# Mutating a nanobody against a Bacteroidota CoA-binding protein

Target, a CoA-binding protein from Bacteroidota (possibly one domain of it): MKNTLIVGATPNEDRYANKAAKRLVDAGHTIIPFGIKKGIVCGKKIINLWENFQDIHTVTLYVGPGRQKEYIKKIIEIKPERVIFNPGTENPDFKLQLEKAGIAYEESCTLVLLSLNKY

Starting nanobody: QVQLQESGGGLVQPGGSLTLSCAASGYIPNIYIVGWFRQAPGKENEGVAAIDVKKGQTTYADSVKGRFTISRDNAKDTVYLRMNSLKPEDTAIYYCASINADYKPPLFFDYWGQGTQVTVSS

Predicted starting complex, target first:
Amino acid sequence: MKNTLIVGATPNEDRYANKAAKRLVDAGHTIIPFGIKKGIVCGKKIINLWENFQDIHTVTLYVGPGRQKEYIKKIIEIKPERVIFNPGTENPDFKLQLEKAGIAYEESCTLVLLSLNKY
Amino acid sequence: QVQLQESGGGLVQPGGSLTLSCAASGYIPNIYIVGWFRQAPGKENEGVAAIDVKKGQTTYADSVKGRFTISRDNAKDTVYLRMNSLKPEDTAIYYCASINADYKPPLFFDYWGQGTQVTVSS
């Protein structure tokens, strides 16, 4: 079980972030949906103000590099085991900062990892 | 709308090889990932392999790693699944599917082919 912070969560079921949340729960993981949109994801209210999230194994990114800027230090401070850059979210500066902080990362699609049992 | 067509399935003996093709036609927008999936009788659909078509990065299910290879021919808009050392457990209908990057209103694996049967039997 890998507790997963979803950055860019949305109640819109057509979006990959919503589909990823559902697939994570179906695979037995807990999720924390975070983002600017209001709504419910997998029975949980989307958190709209950053908190000092506890016990986060994985951060999965569904926001572009520009929106990531305000979260880089915050994500490093919660010290996840890994950060996943989903397609279109790759950020060379963020990757460099994760390397300096000793935090693992990968450029992967969360849905693909789940589908291949590689999450 | 993109259309995906699988080919290359058939009957093969255990230990044999097949190469599946997934040809894309029609409107081919921002396809970032192509994946192969399979469904055996009475079982759920499972992912087999995927390729990021721009970066060339590949990912494999543990059950096929070392035996299967996914690749792309950019000139033909075709993705291949080379299957070696086939086992009876590999018997399934194989589907290819594509996924767009999540920077626009996306669908989960937006486009699917009709499937091609692979049977591994003595």
């Amino acid at each position: 079980m890998k507790n997963t912070l979803i950055v860019g969560a949305t109640p819109n079921e057509d979006r990959y972030a919503n589909k990823a949340a559902k697939r994570l729960v179906d695979a037995g993981h807990t999720i924390i949906p975070f983002g600017i949109k209001k709504g419910i994801v997998c029975g949980k209210k989307i958190i709209n103000l950053w908190e000092n999230f506890q016990d986060i194994h994985t951060v999965t990114l569904y926001v572009g590099p520009g929106r990531q800027k305000e979260y880089i230090k915050k994500i490093i401070e919660i010290k996840p085991e890994r950060v996943i850059f989903n397609p279109g979210t790759e950020n060379p500066d963020f990757k460099l900062q994760l390397e300096k902080a000793g935090i693992a990362y990968e450029e992967s699609c969360t849905l693909v990892l789940l589908s291949l049992n590689k999450y | 709308q993109v259309q995906l067509q699988e080919s290359g399935g058939g009957l093969v003996q255990p230990g044999g090889s097949l190469t599946l093709s997934c040809a894309a036609s029609g409107y081919i927008p921002n396809i970032y990932i192509v994946g192969w999936f399979r469904q055996a009788p009475g079982k759920e659909n499972e992912g087999v392999a995927a390729i990021d078509v721009k970066k060339g990065q590949t990912t494999y299910a543990d059950s096929v790693k070392g035996r299967f290879t996914i690749s792309r021919d950019n000139a033909k808009d075709t993705v291949y699944l080379r299957m070696n050392s086939l086992k009876p457990e590999d018997t399934a209908i194989y589907y290819c599917a594509s996924i767009n990057a999540d920077y626009k209103p996306p669908l989960f694996f937006d486009y699917w082919g009709q499937g091609t049967q692979v049977t591994v039997s003595s």

The site has a largely hydrophobic patch, formed by target C109 and the helical residues L111, V112, S115 and L116. Around it lie target R15, Y16 and K19, the acidic pair E90 and E107, and K118.

The starting binder covers the patch with I33 from CDR1, T59 from CDR2, and F108 and F109 from CDR3. Its K55 pairs with the two target acids, its framework D62 with target K118, and its D102 with target R15, while much of CDR3 gathers around target Y16. Numbering is sequential along each chain and follows no antibody scheme.

All structures here are predicted, and every change in binding is computed from them rather than measured. Each candidate adds mutations to the parent, the best binder up to that point.

## Candidate 1: N100L, D102Y, D110S

Predicted binding after N100L, D102Y and D110S remains comparable. Binder L100 keeps the hydrogen bond to target Y16, which uses the binder's backbone and needs no asparagine. Binder Y102 gives up the salt bridge to target R15, and S110 loses a marginal contact with target Y16. Neither lost contact seems essential here. The starting design stays the parent.

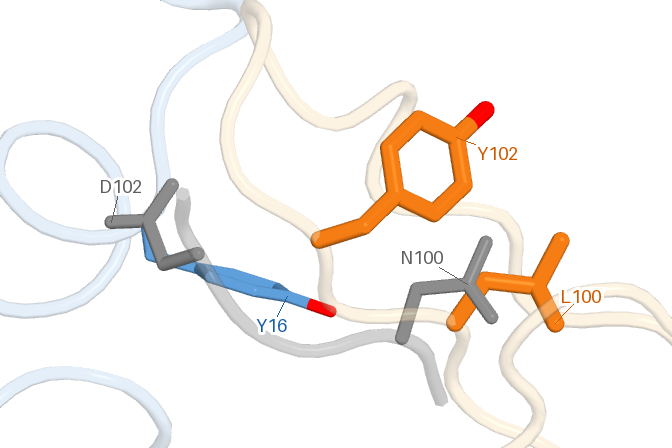
D102Y and N100L near target Y16, with the old binder laid onto the new pose and old side chains in gray, new ones in orange and target residues in blue. Each close-up shows one of several predicted models, with close polar atoms joined by dashes; the text follows the consensus of the predictions, so the two can differ.

## Candidate 2: I33V, D110F

Under I33V and D110F, the modelled interface becomes weaker. In the parent, I33 rests against target C109 and V112, while D110 only grazes target Y16. The candidate cannot be placed reliably. Valine may underfill the patch or phenylalanine may crowd CDR3, and neither is kept.

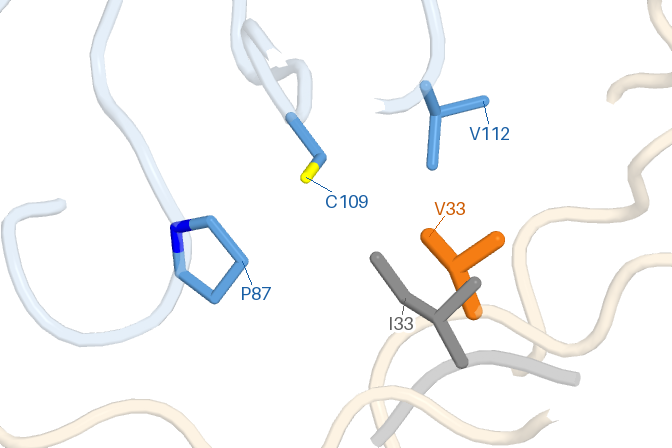
I33V with target P87, C109 and V112.

## Candidate 3: D102K, F108W

Grafting D102K and F108W onto the parent is predicted to loosen its grip. Lysine puts a positive charge where binder D102 pairs with target R15, and tryptophan enlarges a ring lying against target K19 and L111. Repulsion and crowding are both plausible, but there is no dependable pose to check them against.

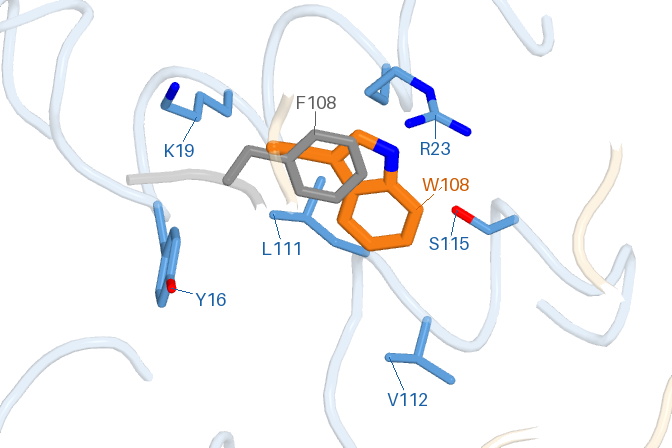
F108W laid onto the parent's pose, with target Y16, K19, R23 and L111.

## Candidate 4: K55H, D110W

Computed binding deteriorates after K55H and D110W. The parent's K55 forms salt bridges with target E90 and E107, which a shorter, mostly neutral histidine is unlikely to preserve. Binder position 110 also receives a bulky aromatic again. The pose is uncertain, and either mutation could be responsible.

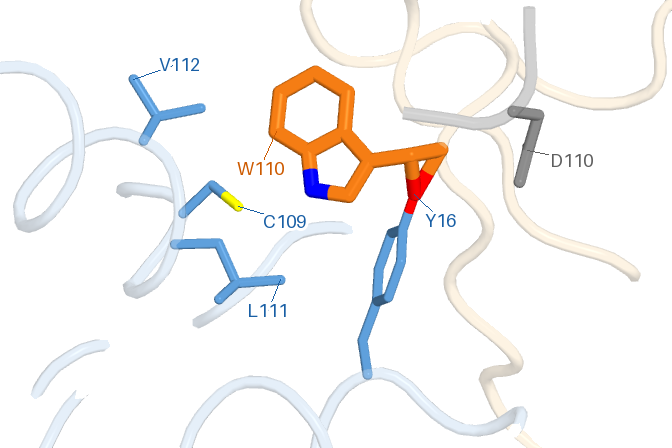
D110W with target Y16, C109, L111 and V112.

## Candidate 5: I33T, K55L

With I33T and K55L, the interface is expected to become far weaker. No trustworthy pose emerges, so the explanation rests on the parent's contacts. Threonine brings a hydroxyl to nonpolar target C109 and V112, and leucine offers no charge to target E90 and E107. The binder may be losing packing and electrostatic support together.

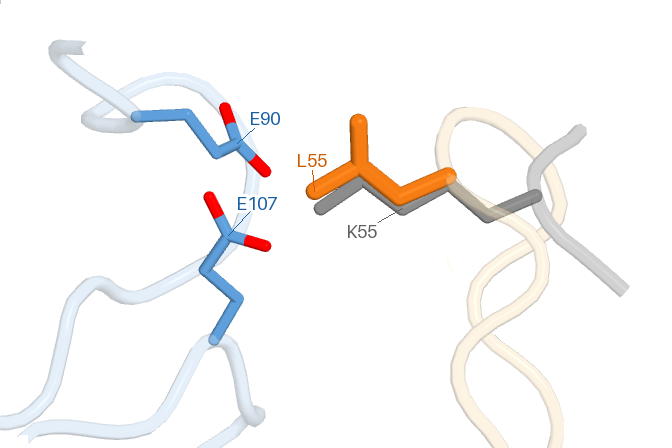
K55L with target E90 and E107.

## Candidate 6: K55R, L107I, F108W

Adding K55R, L107I and F108W leaves the predicted grip about the same. Binder R55 keeps the salt bridge to target E90, lies against E107, and hydrogen-bonds to the backbone of target F85 and S108. In CDR3, the backbone hydrogen bond to target Y16 passes from position 107 to W108, which now leans on that tyrosine.

Tryptophan at 108 is therefore tolerable in this combination, which casts some suspicion on D102K in candidate 3. The parent does not change.

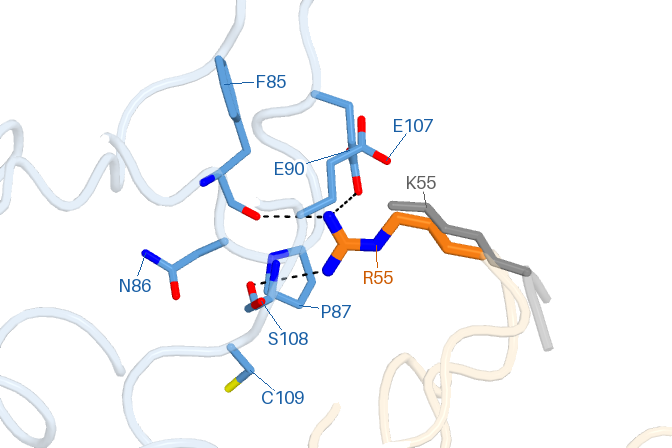
K55R with target F85, E90, E107 and S108.

## Candidate 7: K104E, F108I

Predicted binding declines after K104E and F108I. The parent's K104 has no stable partner, whereas its F108 sits against target K19 and L111. A β-branched isoleucine may fit there poorly, or the charge reversal may disturb CDR3. The model gives no reliable arrangement to distinguish the two.

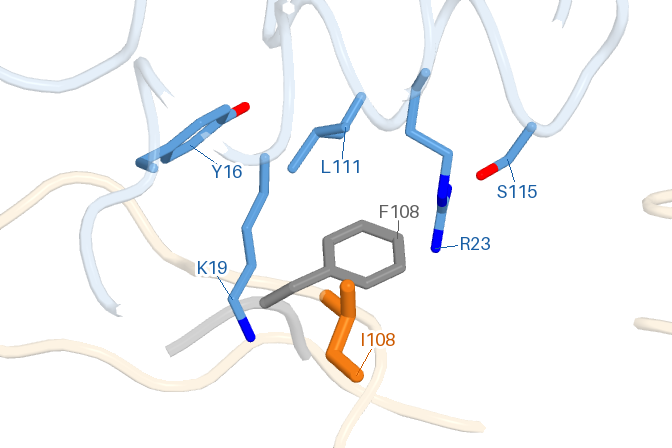
F108I with target Y16, K19, R23, L111 and S115.

## Candidate 8: N100R, D102L, P106L

Under N100R, D102L and P106L, the modelled interface is neither stronger nor weaker. Binder R100 retains the backbone hydrogen bond to target Y16. L102 trades the salt bridge with target R15 for packing against target Y16, Y62, N86 and P87, while L106 loses the proline's contact with that same Y16. The gains and losses may cancel, and the mutations are not kept.

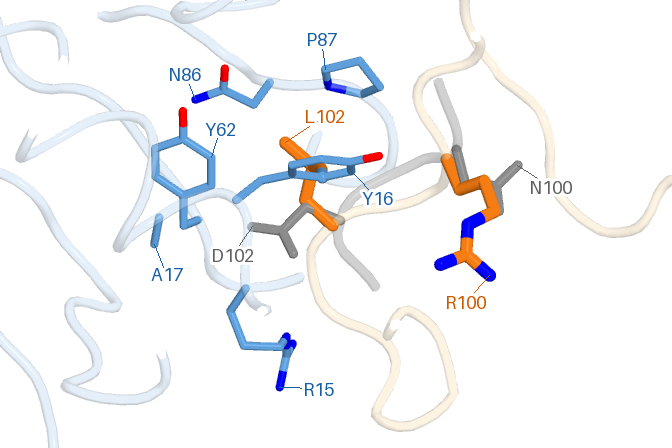
D102L and N100R with target R15, Y16, Y62, N86 and P87.

## Candidate 9: I33L, I99K, D102N

Introducing I33L, I99K and D102N greatly loosens the predicted grip, and the binder's placement becomes uncertain. Leucine changes the shape presented to target C109 and V112, lysine puts a charge where binder I99 meets target Y16, and asparagine removes the charge facing target R15. Earlier candidates tolerate losing that salt bridge, so the first two mutations are likelier causes.

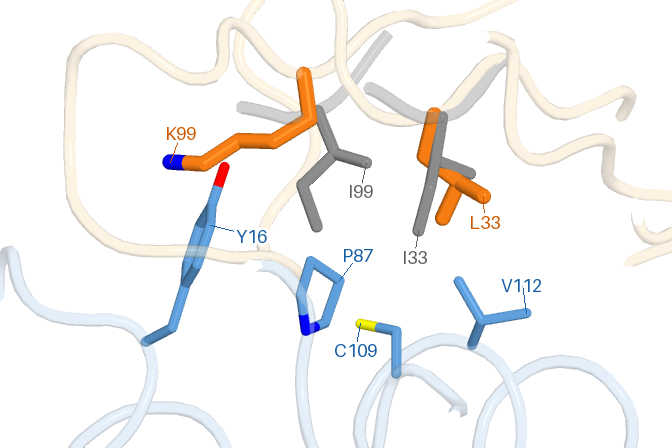
I99K and I33L laid onto the parent's pose, with target Y16, P87, C109 and V112.

## Candidate 10: D102I, P105F

Computed binding after D102I and P105F stays comparable. Both positions lose their contacts with target R15 without finding new partners, and binder P106 comes away from target Y16. The contacts show no compensation, which suggests that this stretch of CDR3 contributes little in the parent.

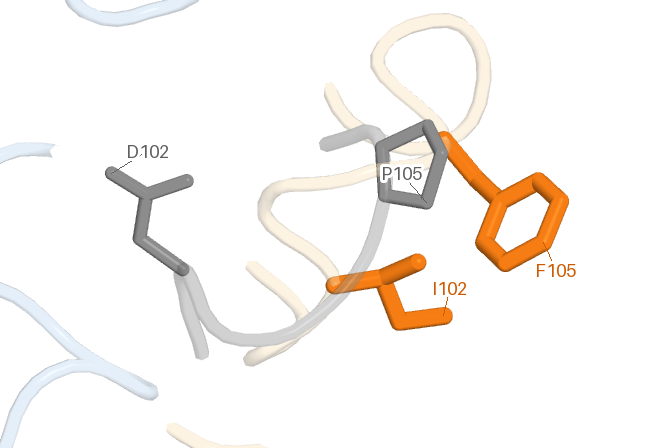
D102I and P105F, with the old binder laid onto the new pose and no target residue near enough to draw.

## Candidate 11: A101L, D102G, P106M

With A101L, D102G and P106M, the interface is expected to be about as strong as before. Binder L101 settles against target P87, which alanine only brushes, and G102 loses the bridge to target R15. M106 exchanges packing on target Y16 for a hydrogen bond between its backbone and that of target D14. The loop appears to have several similarly favorable arrangements. The starting design remains the parent.

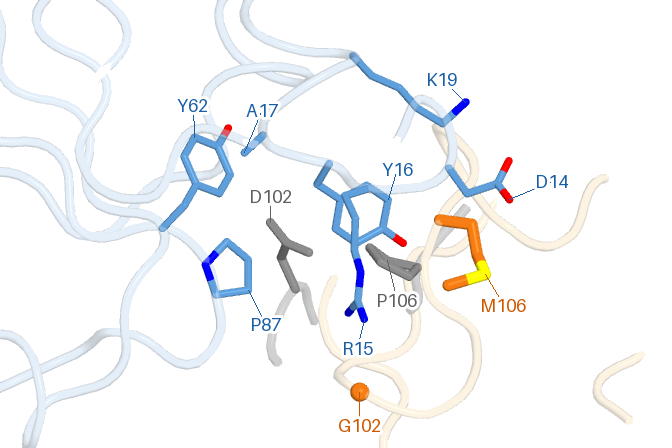
P106M and D102G with target D14, R15, Y16 and P87.

## Candidate 12: I33D, T59Y

Grafting I33D and T59Y onto the parent sharply weakens its modelled grip, leaving no credible pose. Aspartate against target C109 and V112 would have to shed water with no countercharge available. Tyrosine may also be too large where binder T59 meets target L116. Their effects cannot be separated.

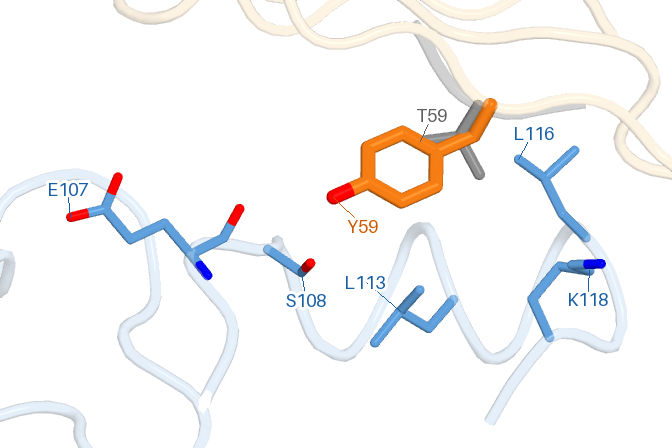
T59Y laid onto the parent's pose, with target E107, L113, L116 and K118.

## Candidate 13: F108G, F109W

Predicted binding improves after F108G and F109W. Binder G108 only skims target Y16, K19 and L111, while W109 keeps the packing against target V112 and adds a hydrogen bond to target S115. Tryptophan's ring NH is a donor that phenylalanine lacks, which suits a nonpolar patch containing a serine.

Binder F37 and A50 also gain contacts with target S115 and V112 respectively, although P106 leaves target Y16. Removing one ring may make room for its enlarged neighbor and let the binder sit closer to the helix. Both mutations are carried forward in the new parent.

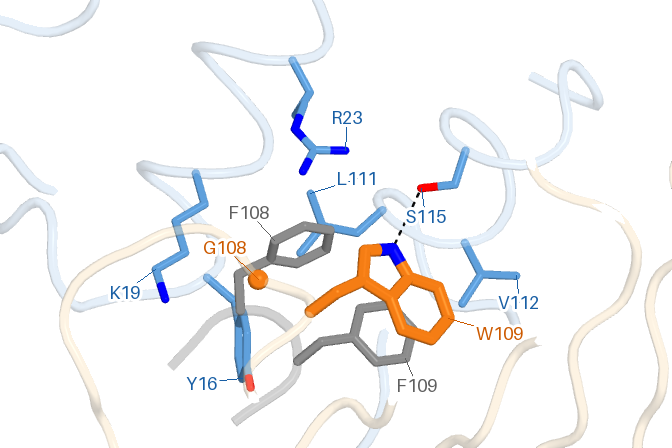
F108G and F109W with target Y16, K19, L111, V112 and S115.

## Candidate 14: N30S, K104I, P105G

Under N30S, K104I and P105G, the computed interface becomes stronger. In the current parent, the backbone of K104 hydrogen-bonds to target K19, whereas I104 lies against target Y62, G88 and T89. Binder G105 makes only glancing contacts, and S30, like N30, has no stable partner.

Elsewhere, binder I31 gains packing on target P87 and L107 on target Y16, while K55 loses its bridge to target E107. A flexible glycine may help the hydrophobic isoleucine reach its new surface, though no mutation is tested alone. This candidate becomes the parent.

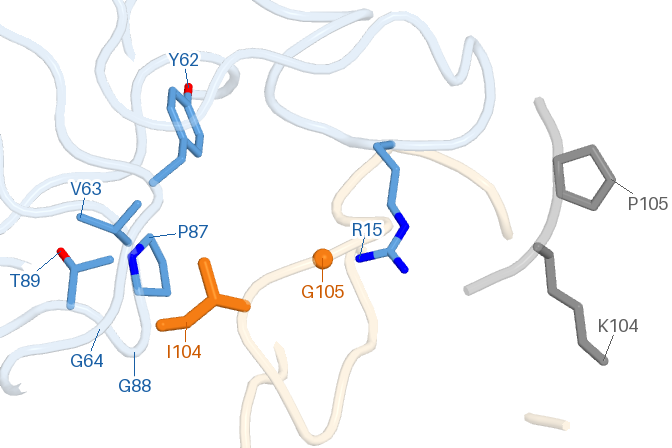
K104I and P105G, with the old binder laid onto the new pose, beside target R15, Y62, G88 and T89.

## Candidate 15: Y103M, G108L

Modelled binding deteriorates after Y103M and G108L. Binder M103 loses a faint contact with target R15, while L108 gains packing against target Y16 and K19. The contacts alone do not explain the decline. One possibility is that the loop, with W109 in place, benefits from glycine's small size or backbone freedom. The parent keeps Y103 and G108.

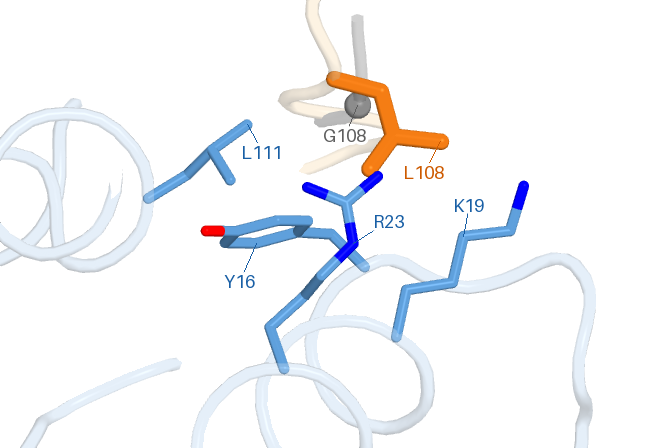
G108L with target Y16, K19, R23 and L111.

## Candidate 16: I33A, G108V

With I33A and G108V, the predicted interface becomes far weaker, and no pose can be trusted. Alanine removes most of the side chain that covers target C109 and V112. Valine adds a branched, restrictive residue where the parent's glycine skims target L111. Both could contribute, since other substitutions at each position also accompany losses.

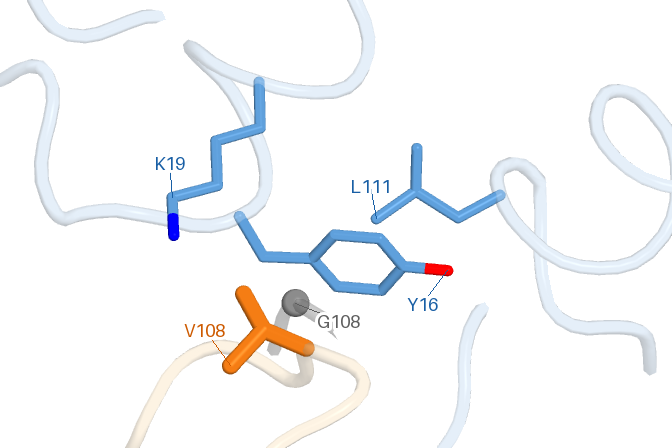
G108V with target Y16, K19 and L111.

## Candidate 17: Y103W, P106G, L107V

Adding Y103W, P106G and L107V leaves the expected grip essentially unchanged. Binder W103 stays at the fringe of target R15. G106 swaps packing on that arginine for a backbone-to-backbone hydrogen bond with target Y16, and V107 loses the leucine's close fit against target Y16 and P87. Binder I99 and A101 now meet target Y16, perhaps making up the difference. Candidate 14 remains the parent.

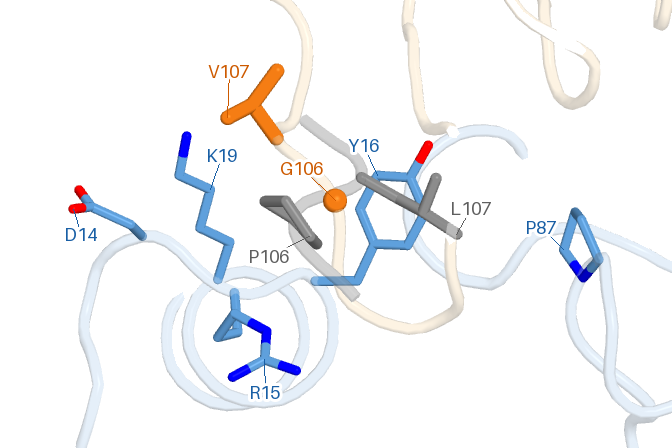
P106G and L107V with target D14, R15, Y16, K19 and P87.

## Candidate 18: Y32I, A101R, Y103E

Predicted binding improves greatly after Y32I, A101R and Y103E. Binder I32 makes a nonpolar contact with target P87, where the tyrosine has no lasting partner. Neither R101 nor E103 holds the target steadily, yet CDR3 rearranges around target R15: binder D102 regains its salt bridge, I104 lies against the arginine, and the G105 backbone hydrogen-bonds to it.

In exchange, binder I31, I104 and L107 lose their packing on target P87, G88 and Y16 respectively. The new charges may favor a different loop shape, but their share cannot be separated from that of I32. All three mutations are kept.

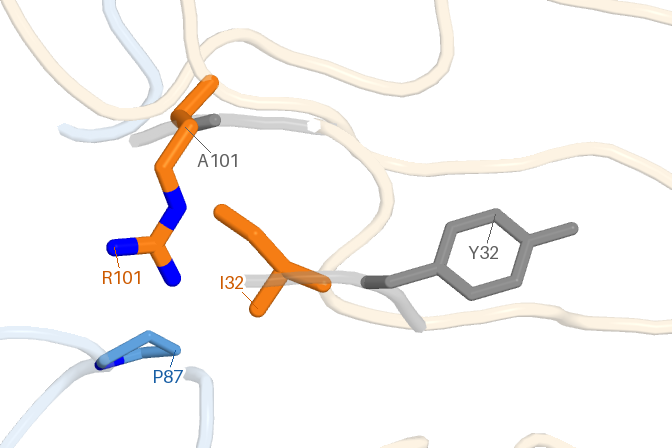
Y32I and A101R with target P87.

## The resulting design

Candidate 18 is the best design overall: QVQLQESGGGLVQPGGSLTLSCAASGYIPSIIIVGWFRQAPGKENEGVAAIDVKKGQTTYADSVKGRFTISRDNAKDTVYLRMNSLKPEDTAIYYCASINRDEIGPLGWDYWGQGTQVTVSS

It carries N30S, Y32I, A101R, Y103E, K104I, P105G, F108G and F109W. Its predicted binding is far better than that of the starting nanobody, and its interface is modelled with confidence.

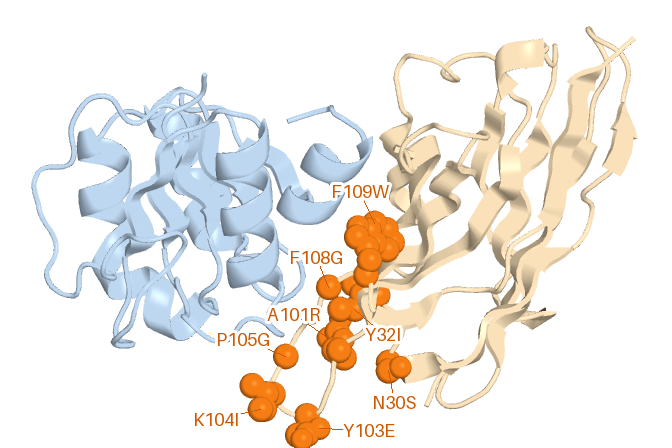
The whole final complex, with the target in pale blue, the binder in pale orange and side chains that differ from the start as orange spheres.

## What this target wants from a binder

The predictions favor closely fitted hydrophobic side chains over the target's helical patch and its neighboring loops. Binder I33 covers target C109 and V112, I99 meets target L111, and I32 meets target P87. Binder W109 spans target L111 and V112 and hydrogen-bonds to S115, with binder F37 and T59 resting on target S115 and L116.

Around this core, they favor complementary charges: binder K55 with target E90, D62 with target K118, D102 with target R15, and D110 with target K19. Arginine also appears acceptable at binder position 55, and the acids at 102 and 110 are replaceable in some combinations in the starting design. The favored CDR3 has glycines at 105 and 108 and isoleucine at 104, and it uses its backbone to hydrogen-bond to target R15 and Y16.

The clearest warning is against replacing binder I33, since every candidate that does so has weaker predicted binding. The predictions also discourage losing the positive charge at 55, introducing lysine at 99 or 102, placing large aromatics at 59 or 110, and putting leucine or valine at 108 beside W109. Each of these mutations comes with others, so the preferences are inferred from combinations.